# Fitting a minibinder to the loops of a Streptomyces secreted protein

This site posed a mixed chemical problem: its loops and strands offered acidic side chains, backbone groups needing hydrogen-bond partners, and a nonpolar patch around a tryptophan. The target was a secreted Streptomyces protein, possibly just one domain of it, and the binder had 69 residues.

Target: MGGTTLAATGEASAASYRCTTSKHSIDDPSYSGPWADNWDVTTKLCAKRSGSYVYAYAKVTWDGPVYAQCDDEGMFDKAHFKLQIKRSKSGKDPVKVSKKYYGIESRLENSDANCNYNNSYKTGTVKWKAGSAKAVADGYLALNWNSDGRGYRHTNFSSSPRA

Starting binder: KRSYIGMTDKEKALAQFDDALDWLLDGGKISKAEKKAIMKLAKKQVKIKSLKEFQLMAMEIIDRLMALN

Structure prediction before any mutation:
Amino acid sequence: MGGTTLAATGEASAASYRCTTSKHSIDDPSYSGPWADNWDVTTKLCAKRSGSYVYAYAKVTWDGPVYAQCDDEGMFDKAHFKLQIKRSKSGKDPVKVSKKYYGIESRLENSDANCNYNNSYKTGTVKWKAGSAKAVADGYLALNWNSDGRGYRHTNFSSSPRA
Amino acid sequence: KRSYIGMTDKEKALAQFDDALDWLLDGGKISKAEKKAIMKLAKKQVKIKSLKEFQLMAMEIIDRLMALN
Repeated sequence: MGGTTLAATGEASAASYRCTTSKHSIDDPSYSGPWADNWDVTTKLCAKRSGSYVYAYAKVTWDGPVYAQCDDEGMFDKAHFKLQIKRSKSGKDPVKVSKKYYGIESRLENSDANCNYNNSYKTGTVKWKAGSAKAVADGYLALNWNSDGRGYRHTNFSSSPRA
Repeated sequence: KRSYIGMTDKEKALAQFDDALDWLLDGGKISKAEKKAIMKLAKKQVKIKSLKEFQLMAMEIIDRLMALN
């Protein structure tokens, strides 16, 4: 099921980032037991233009389950957020810059003191020399759940406004 | 599945337990009357126990109910 998309433009500060916020609920596909396994993940994807360069970043916020175990470092085998700048054109939008942010894994696995798995992660900034080309920020969360021996599953979020 | 966004930690823990009991009810592991009684206890205990103590109690209850079949 697709997430709810909330498009937001930047404030009156001209040349500031313009962002799209979208939400997805993500479950462990191998889990069918009684306990909660859903993660409500909200991602803000932001882009701006400065001269011939387009800059992008993302902020990912989530509300995961409350468990009895805090800070479960084994919850995922691996996880990352992939941030992209895509050239915006008719048809397919080719990826021009991409970067994987593996630092999100430790944040996903780092609960609060009550073992509530809610946290956030902000990427660094990527840039692309776009010249006159229009571009968007895009991205996905890649989760490799510990329990099932499967590879990554990707959850795509709504791209930024064009910059 | 139910979203827990906007709940306090204790509200979320109680809601997760309620949903786990619904899973057991739907699977025929408990009756509606049993769920009602267990939830009545849980609502009292979530106010008295620390969150960690409540979660440990909740997991033990689910484990025991799962083992009955």

All structures and affinity changes here were predictions, with no measurements behind them.

Initially, the binder's N-terminal loop lay along target Asp37, Asn38 and Asp40, while helices 1 and 3 covered target Pro34, Trp35 and Val66. Each step mutated the best design so far and was compared with it.

## Step 1: Q55N

Predicted affinity rose with Q55N, which was kept. In helix 3, Gln55 had hydrogen-bonded to the target's Val66 backbone and touched Val66 and Ala68; Asn55 retained only Ala68. However, binder Lys52 now reached target Cys115, and binder Met59 reached target Tyr67, so the shorter amide may have let the helix settle better.

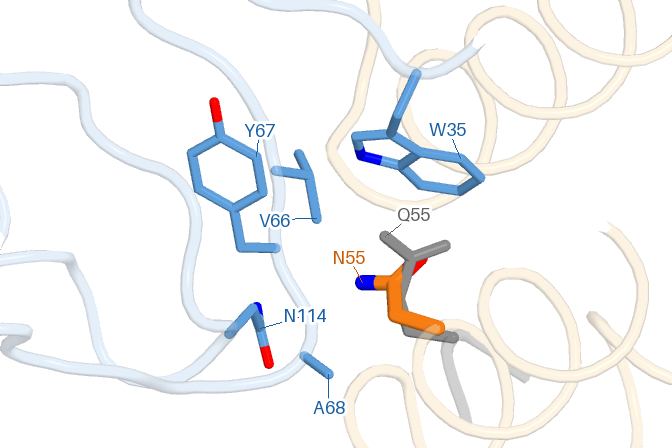
Q55N near target Trp35, Val66, Tyr67, Ala68 and Asn114, with the old side chain gray, the new one orange and target residues blue. These views use one predicted model apiece and draw its polar contacts as dashes; the text counts only contacts that most of the models share.

## Step 2: K1F and K12R

Together, K1F and K12R sharply lowered predicted affinity and left no reliable pose. Binder Lys1 had formed salt bridges with target Asp27 and Asp37, which phenylalanine cannot do. Lys12, in helix 1, had paired with target Asp63 and hydrogen-bonded to Gly64 and Asn116. Arginine preserved that charge in a bulkier shape, but its own effect was not isolated.

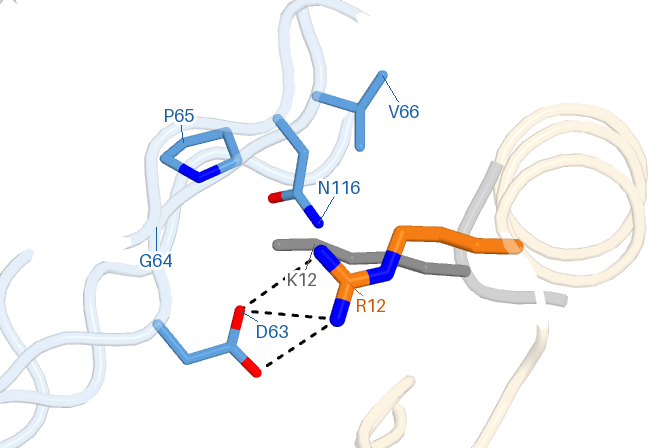
K12R near target Asp63, Gly64, Val66 and Asn116.

## Step 3: Q16L, W23N and K52L

Q16L, W23N and K52L raised predicted affinity and were all carried forward. In helix 1, Leu16 gave up glutamine's hydrogen bond to target Val66 for nonpolar contact with Trp35 and Val66. Asn23 added a hydrogen bond to the backbone of target Pro34, where tryptophan had only rested. Leu52 left lysine's target partners, Cys70 and Cys115, to lie against Asn114 and bond to it through the backbone.

Binder Leu24 also reached target Pro34, while binder Asp9 lost its hydrogen bonds to target Asn114 and Asn116. Better nonpolar coverage plausibly helped, though no single mutation could be credited.

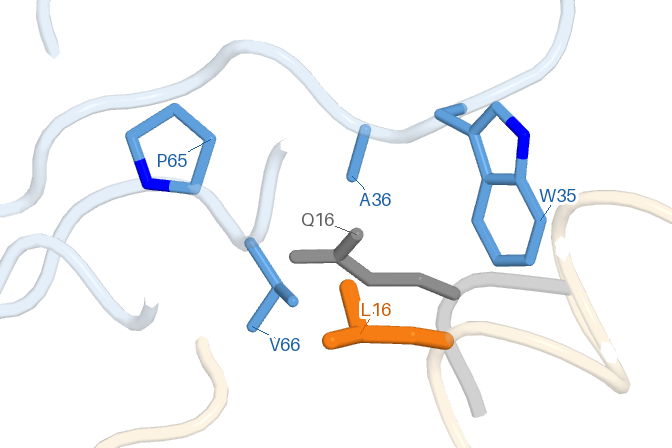
Q16L near target Trp35, Ala36, Pro65 and Val66.

## Step 4: K12N, A20G and N55R

Predicted affinity fell steeply with K12N, A20G and N55R, and the pose became uncertain. Asn12 lacked the charge to pair with target Asp63. Glycine removed the methyl group facing target Trp35 and may have loosened helix 1, while arginine added bulk where Asn55 had met target Val66. Any of these could have contributed.

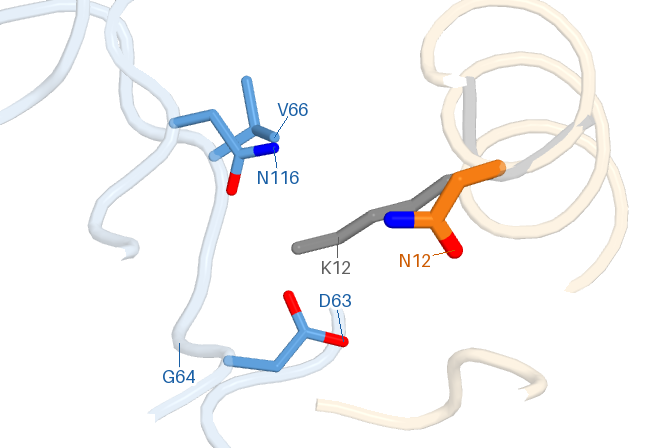
K12N, laid onto the earlier pose, near target Asp63, Gly64 and Asn116.

## Step 5: Y4K

Y4K alone caused a large fall in predicted affinity, with no dependable pose. Tyr4, in the binder's loop, had rested on target Ala36. Nearby acidic residues might seem to invite lysine, but the ring's packing or its support of the loop apparently mattered more.

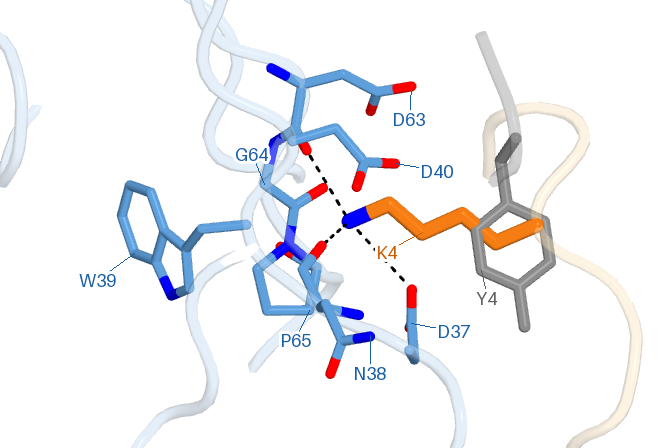
Y4K near target Asp37, Asn38, Asp40 and Asp63.

## Step 6: K1L

With K1L, predicted affinity dropped far, and the binder could not be placed reliably. Leucine offered nothing to replace Lys1's salt bridges with target Asp27 and Asp37, suggesting that this terminal charge helped anchor the loop.

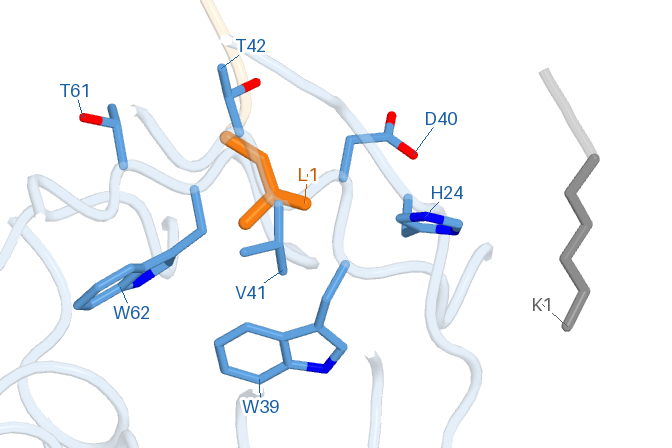
K1L, laid onto the earlier pose, with target His24, Trp39, Asp40 and Trp62.

## Step 7: S3N and Y4I

The loop mutations S3N and Y4I lowered predicted affinity greatly and gave no trustworthy pose. Ser3 had hydrogen-bonded to target Asp40, and asparagine's longer reach may have spoiled that geometry. Isoleucine replaced the ring on target Ala36 with a branched side chain. Their effects could not be separated.

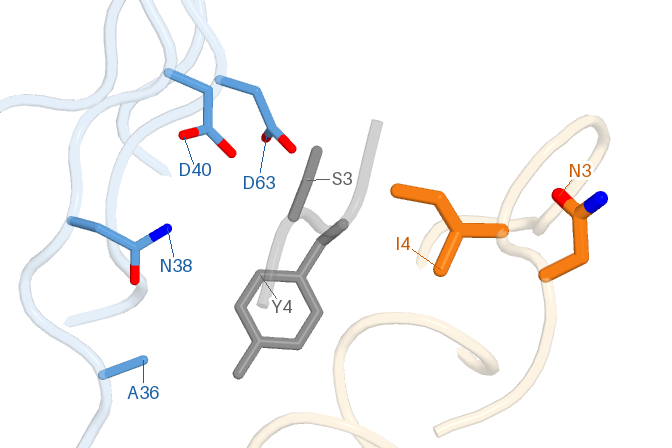
S3N and Y4I, laid onto the earlier pose, near target Ala36, Asn38 and Asp40.

## Step 8: I5L and L52Q

A steep fall in predicted affinity followed I5L and L52Q, leaving the pose unresolved. Binder Ile5 had lain against target Asp40 and Asp63, with a backbone hydrogen bond to the latter. Leucine branches differently and might have fitted less well, while glutamine made the side chain against target Asn114 polar.

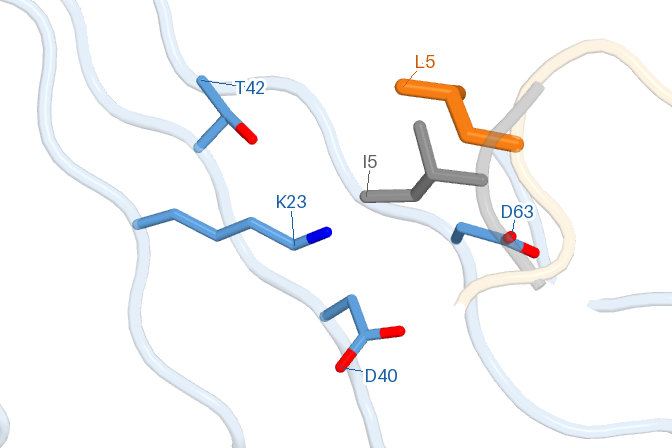
I5L near target Lys23, Asp40, Thr42 and Asp63.

## Step 9: R2N and L52Q

Pairing R2N with L52Q also cut predicted affinity sharply, without a credible pose. Binder Arg2 had bonded to target Asn38 through the backbone, which asparagine could also do, although a positive charge near an acidic surface was lost. L52Q was a shared suspect with the previous step, but was never tried alone.

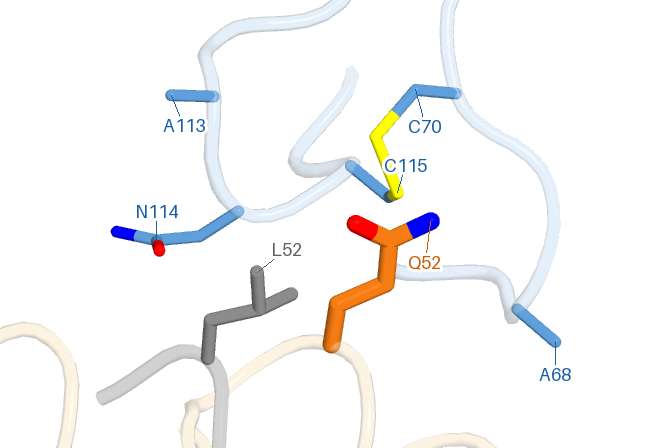
L52Q near target Ala113, Asn114 and Cys115.

## Step 10: A20M

Predicted affinity plunged with A20M, and no convincing pose remained. Binder Ala20 had sat directly against target Trp35. Methionine is also nonpolar, so the likely problem was too little room.

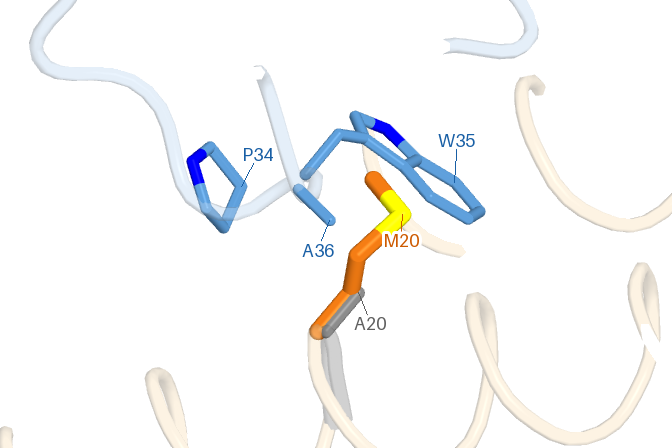
A20M, laid onto the earlier pose, near target Pro34, Trp35 and Ala36.

## Step 11: K1Q

K1Q produced a large drop in predicted affinity and an uncertain pose. Glutamine can donate hydrogen bonds but cannot form salt bridges with target Asp27 and Asp37. Alongside K1L, this suggested that position 1 needed charge, and polarity was not enough.

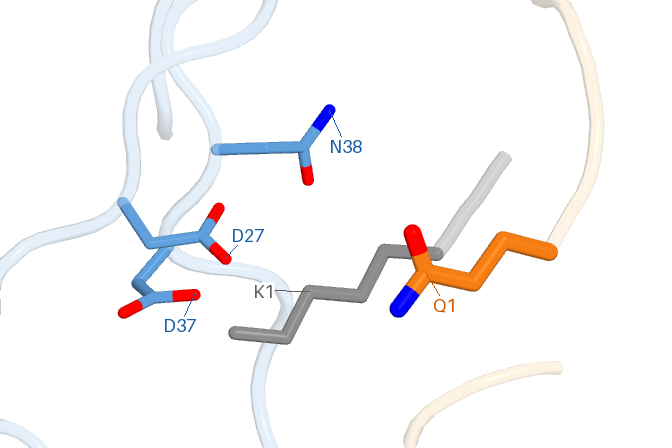
K1Q, laid onto the earlier pose, near target Asp27, Asp37 and Asn38.

## Step 12: S3N, L52K and A58L

Combining S3N, L52K and A58L sent predicted affinity far down, with no reliable placement. Asn3 again altered the partner of target Asp40, and Leu58 added bulk where alanine had only grazed target Trp35. Lys52 replaced the leucine on target Asn114, but earlier designs had accommodated lysine there, so it was not clearly responsible.

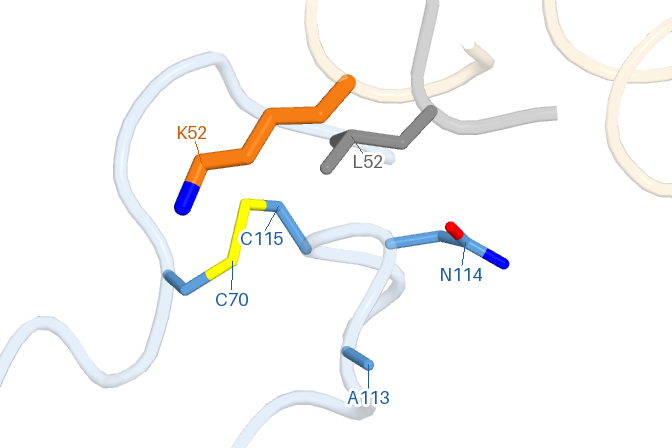
L52K near target Cys70, Asn114 and Cys115.

## Step 13: T8S and F17Y

T8S and F17Y brought a rise in predicted affinity, and both stayed. Neither threonine nor serine at loop position 8 touched the target consistently, and Tyr17 in helix 1 lay on target Trp35 as phenylalanine had. The contacts did not explain the gain.

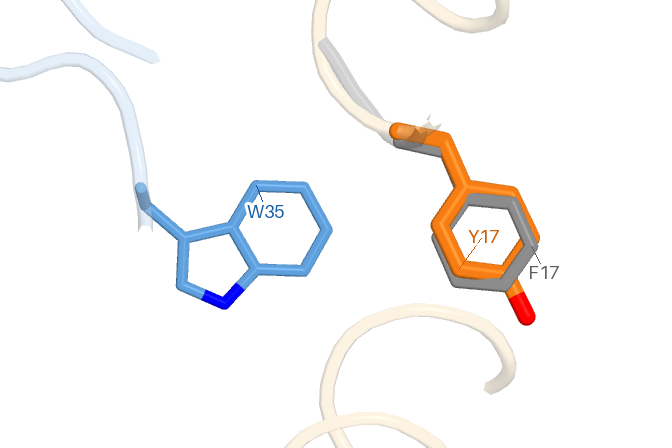
F17Y beside target Trp35.

## Step 14: I5A and L16Q

Predicted affinity fell heavily under I5A and L16Q. Ala5 kept the backbone hydrogen bond to target Asp63 but lost isoleucine's packing against Asp40 and Asp63. Gln16 still touched target Trp35 but lost Val66. New contacts from binder Leu52 to target Cys115 and binder Ile62 to target Pro34 apparently could not compensate.

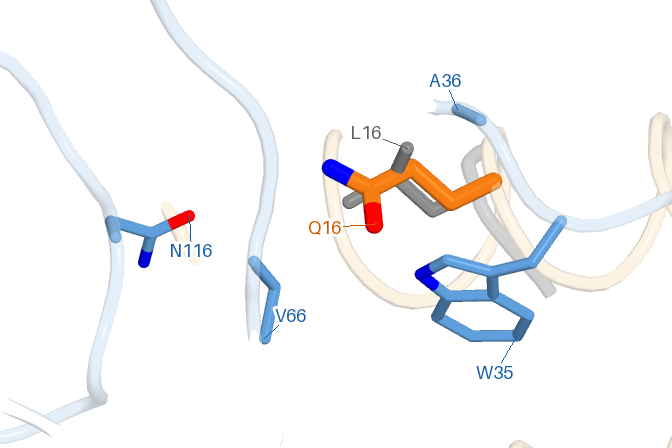
L16Q near target Trp35, Ala36, Val66 and Asn116.

## Step 15: D9E and A20E

D9E and A20E drove predicted affinity sharply lower and left the pose in doubt. Binder Asp9 had been close to target Asp112, and glutamate preserved that potential repulsion. Glu20 put bulk and charge where alanine had met target Trp35, plausibly repeating the crowding inferred for methionine.

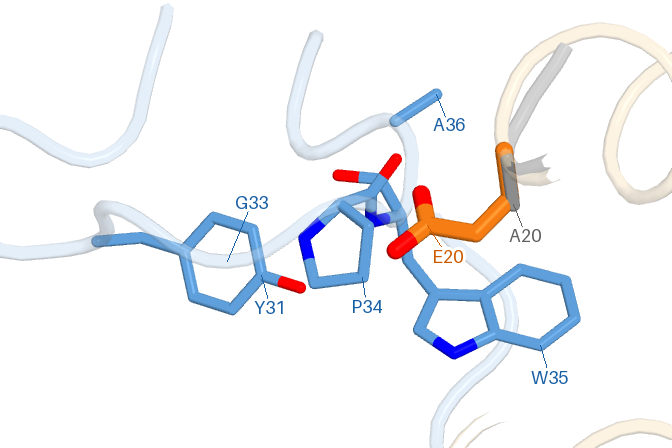
A20E, laid onto the earlier pose, near target Pro34, Trp35 and Ala36.

## Step 16: A33S

Predicted affinity stayed about level with A33S, which was not retained. This helix 2 position had no lasting target contact as either alanine or serine.

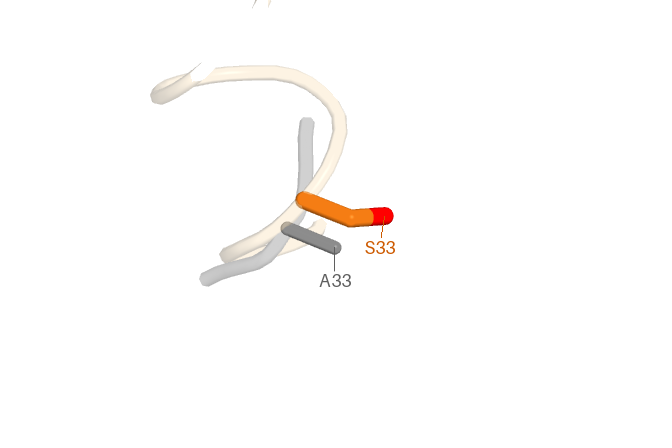
A33S, with no target residue close enough to draw.

## Step 17: D26N and L41D

D26N and L41D lifted predicted affinity and were kept. Neither position, in helices 1 and 2 respectively, made steady target contact before or after. An indirect effect on the binder's fold was possible, but the contacts offered no explanation.

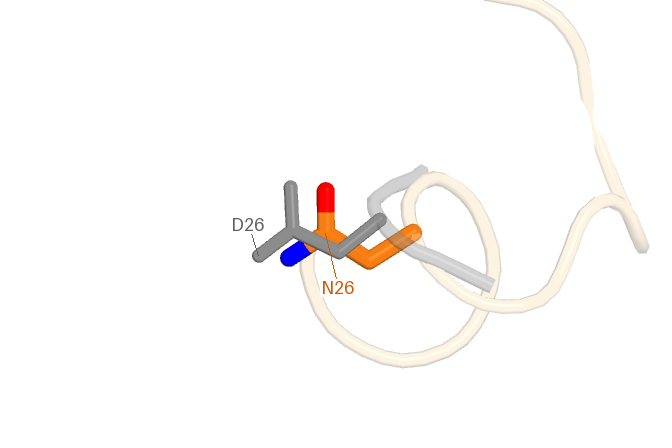
D26N, with no target residue close enough to draw.

## The resulting design

Step 17 gave the best design overall, with a confidently modelled interface and predicted affinity far above the start. It carried T8S, Q16L, F17Y, W23N, D26N, L41D, K52L and Q55N.

Final binder: KRSYIGMSDKEKALALYDDALDNLLNGGKISKAEKKAIMKDAKKQVKIKSLLEFNLMAMEIIDRLMALN

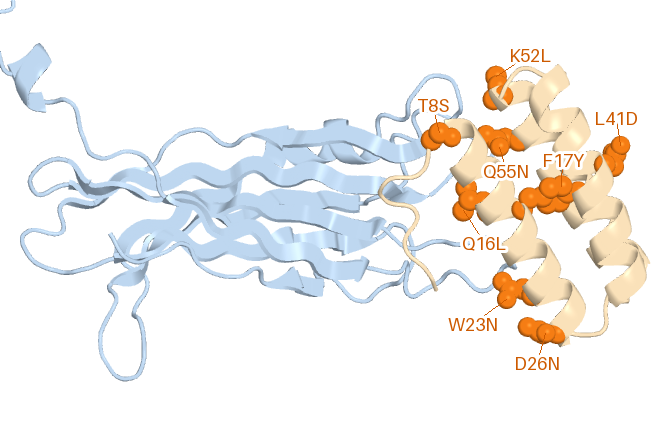
The final complex, with the target pale blue, the binder pale orange and changed side chains as orange spheres.

## What this target wanted

At the acidic edge, the predictions favored binder Lys1 against target Asp27 and Asp37, and Tyr4 on target Ala36. Mutations tested only in combination also supported keeping binder Ser3 for target Asp40, and Ile5 and Lys12 for target Asp63.

Around target Pro34, Trp35 and Val66, the predictions favored close nonpolar packing from binder Leu16, an aromatic residue at 17, a small Ala20 and Met59, though the last was never varied. Binder Asn23 supplied a hydrogen bond at the rim, Leu52 lay on target Asn114, and position 55 did better with asparagine than glutamine.

The clearest changes to avoid, according to the predictions, were neutralizing position 1, replacing Tyr4 with lysine and enlarging Ala20.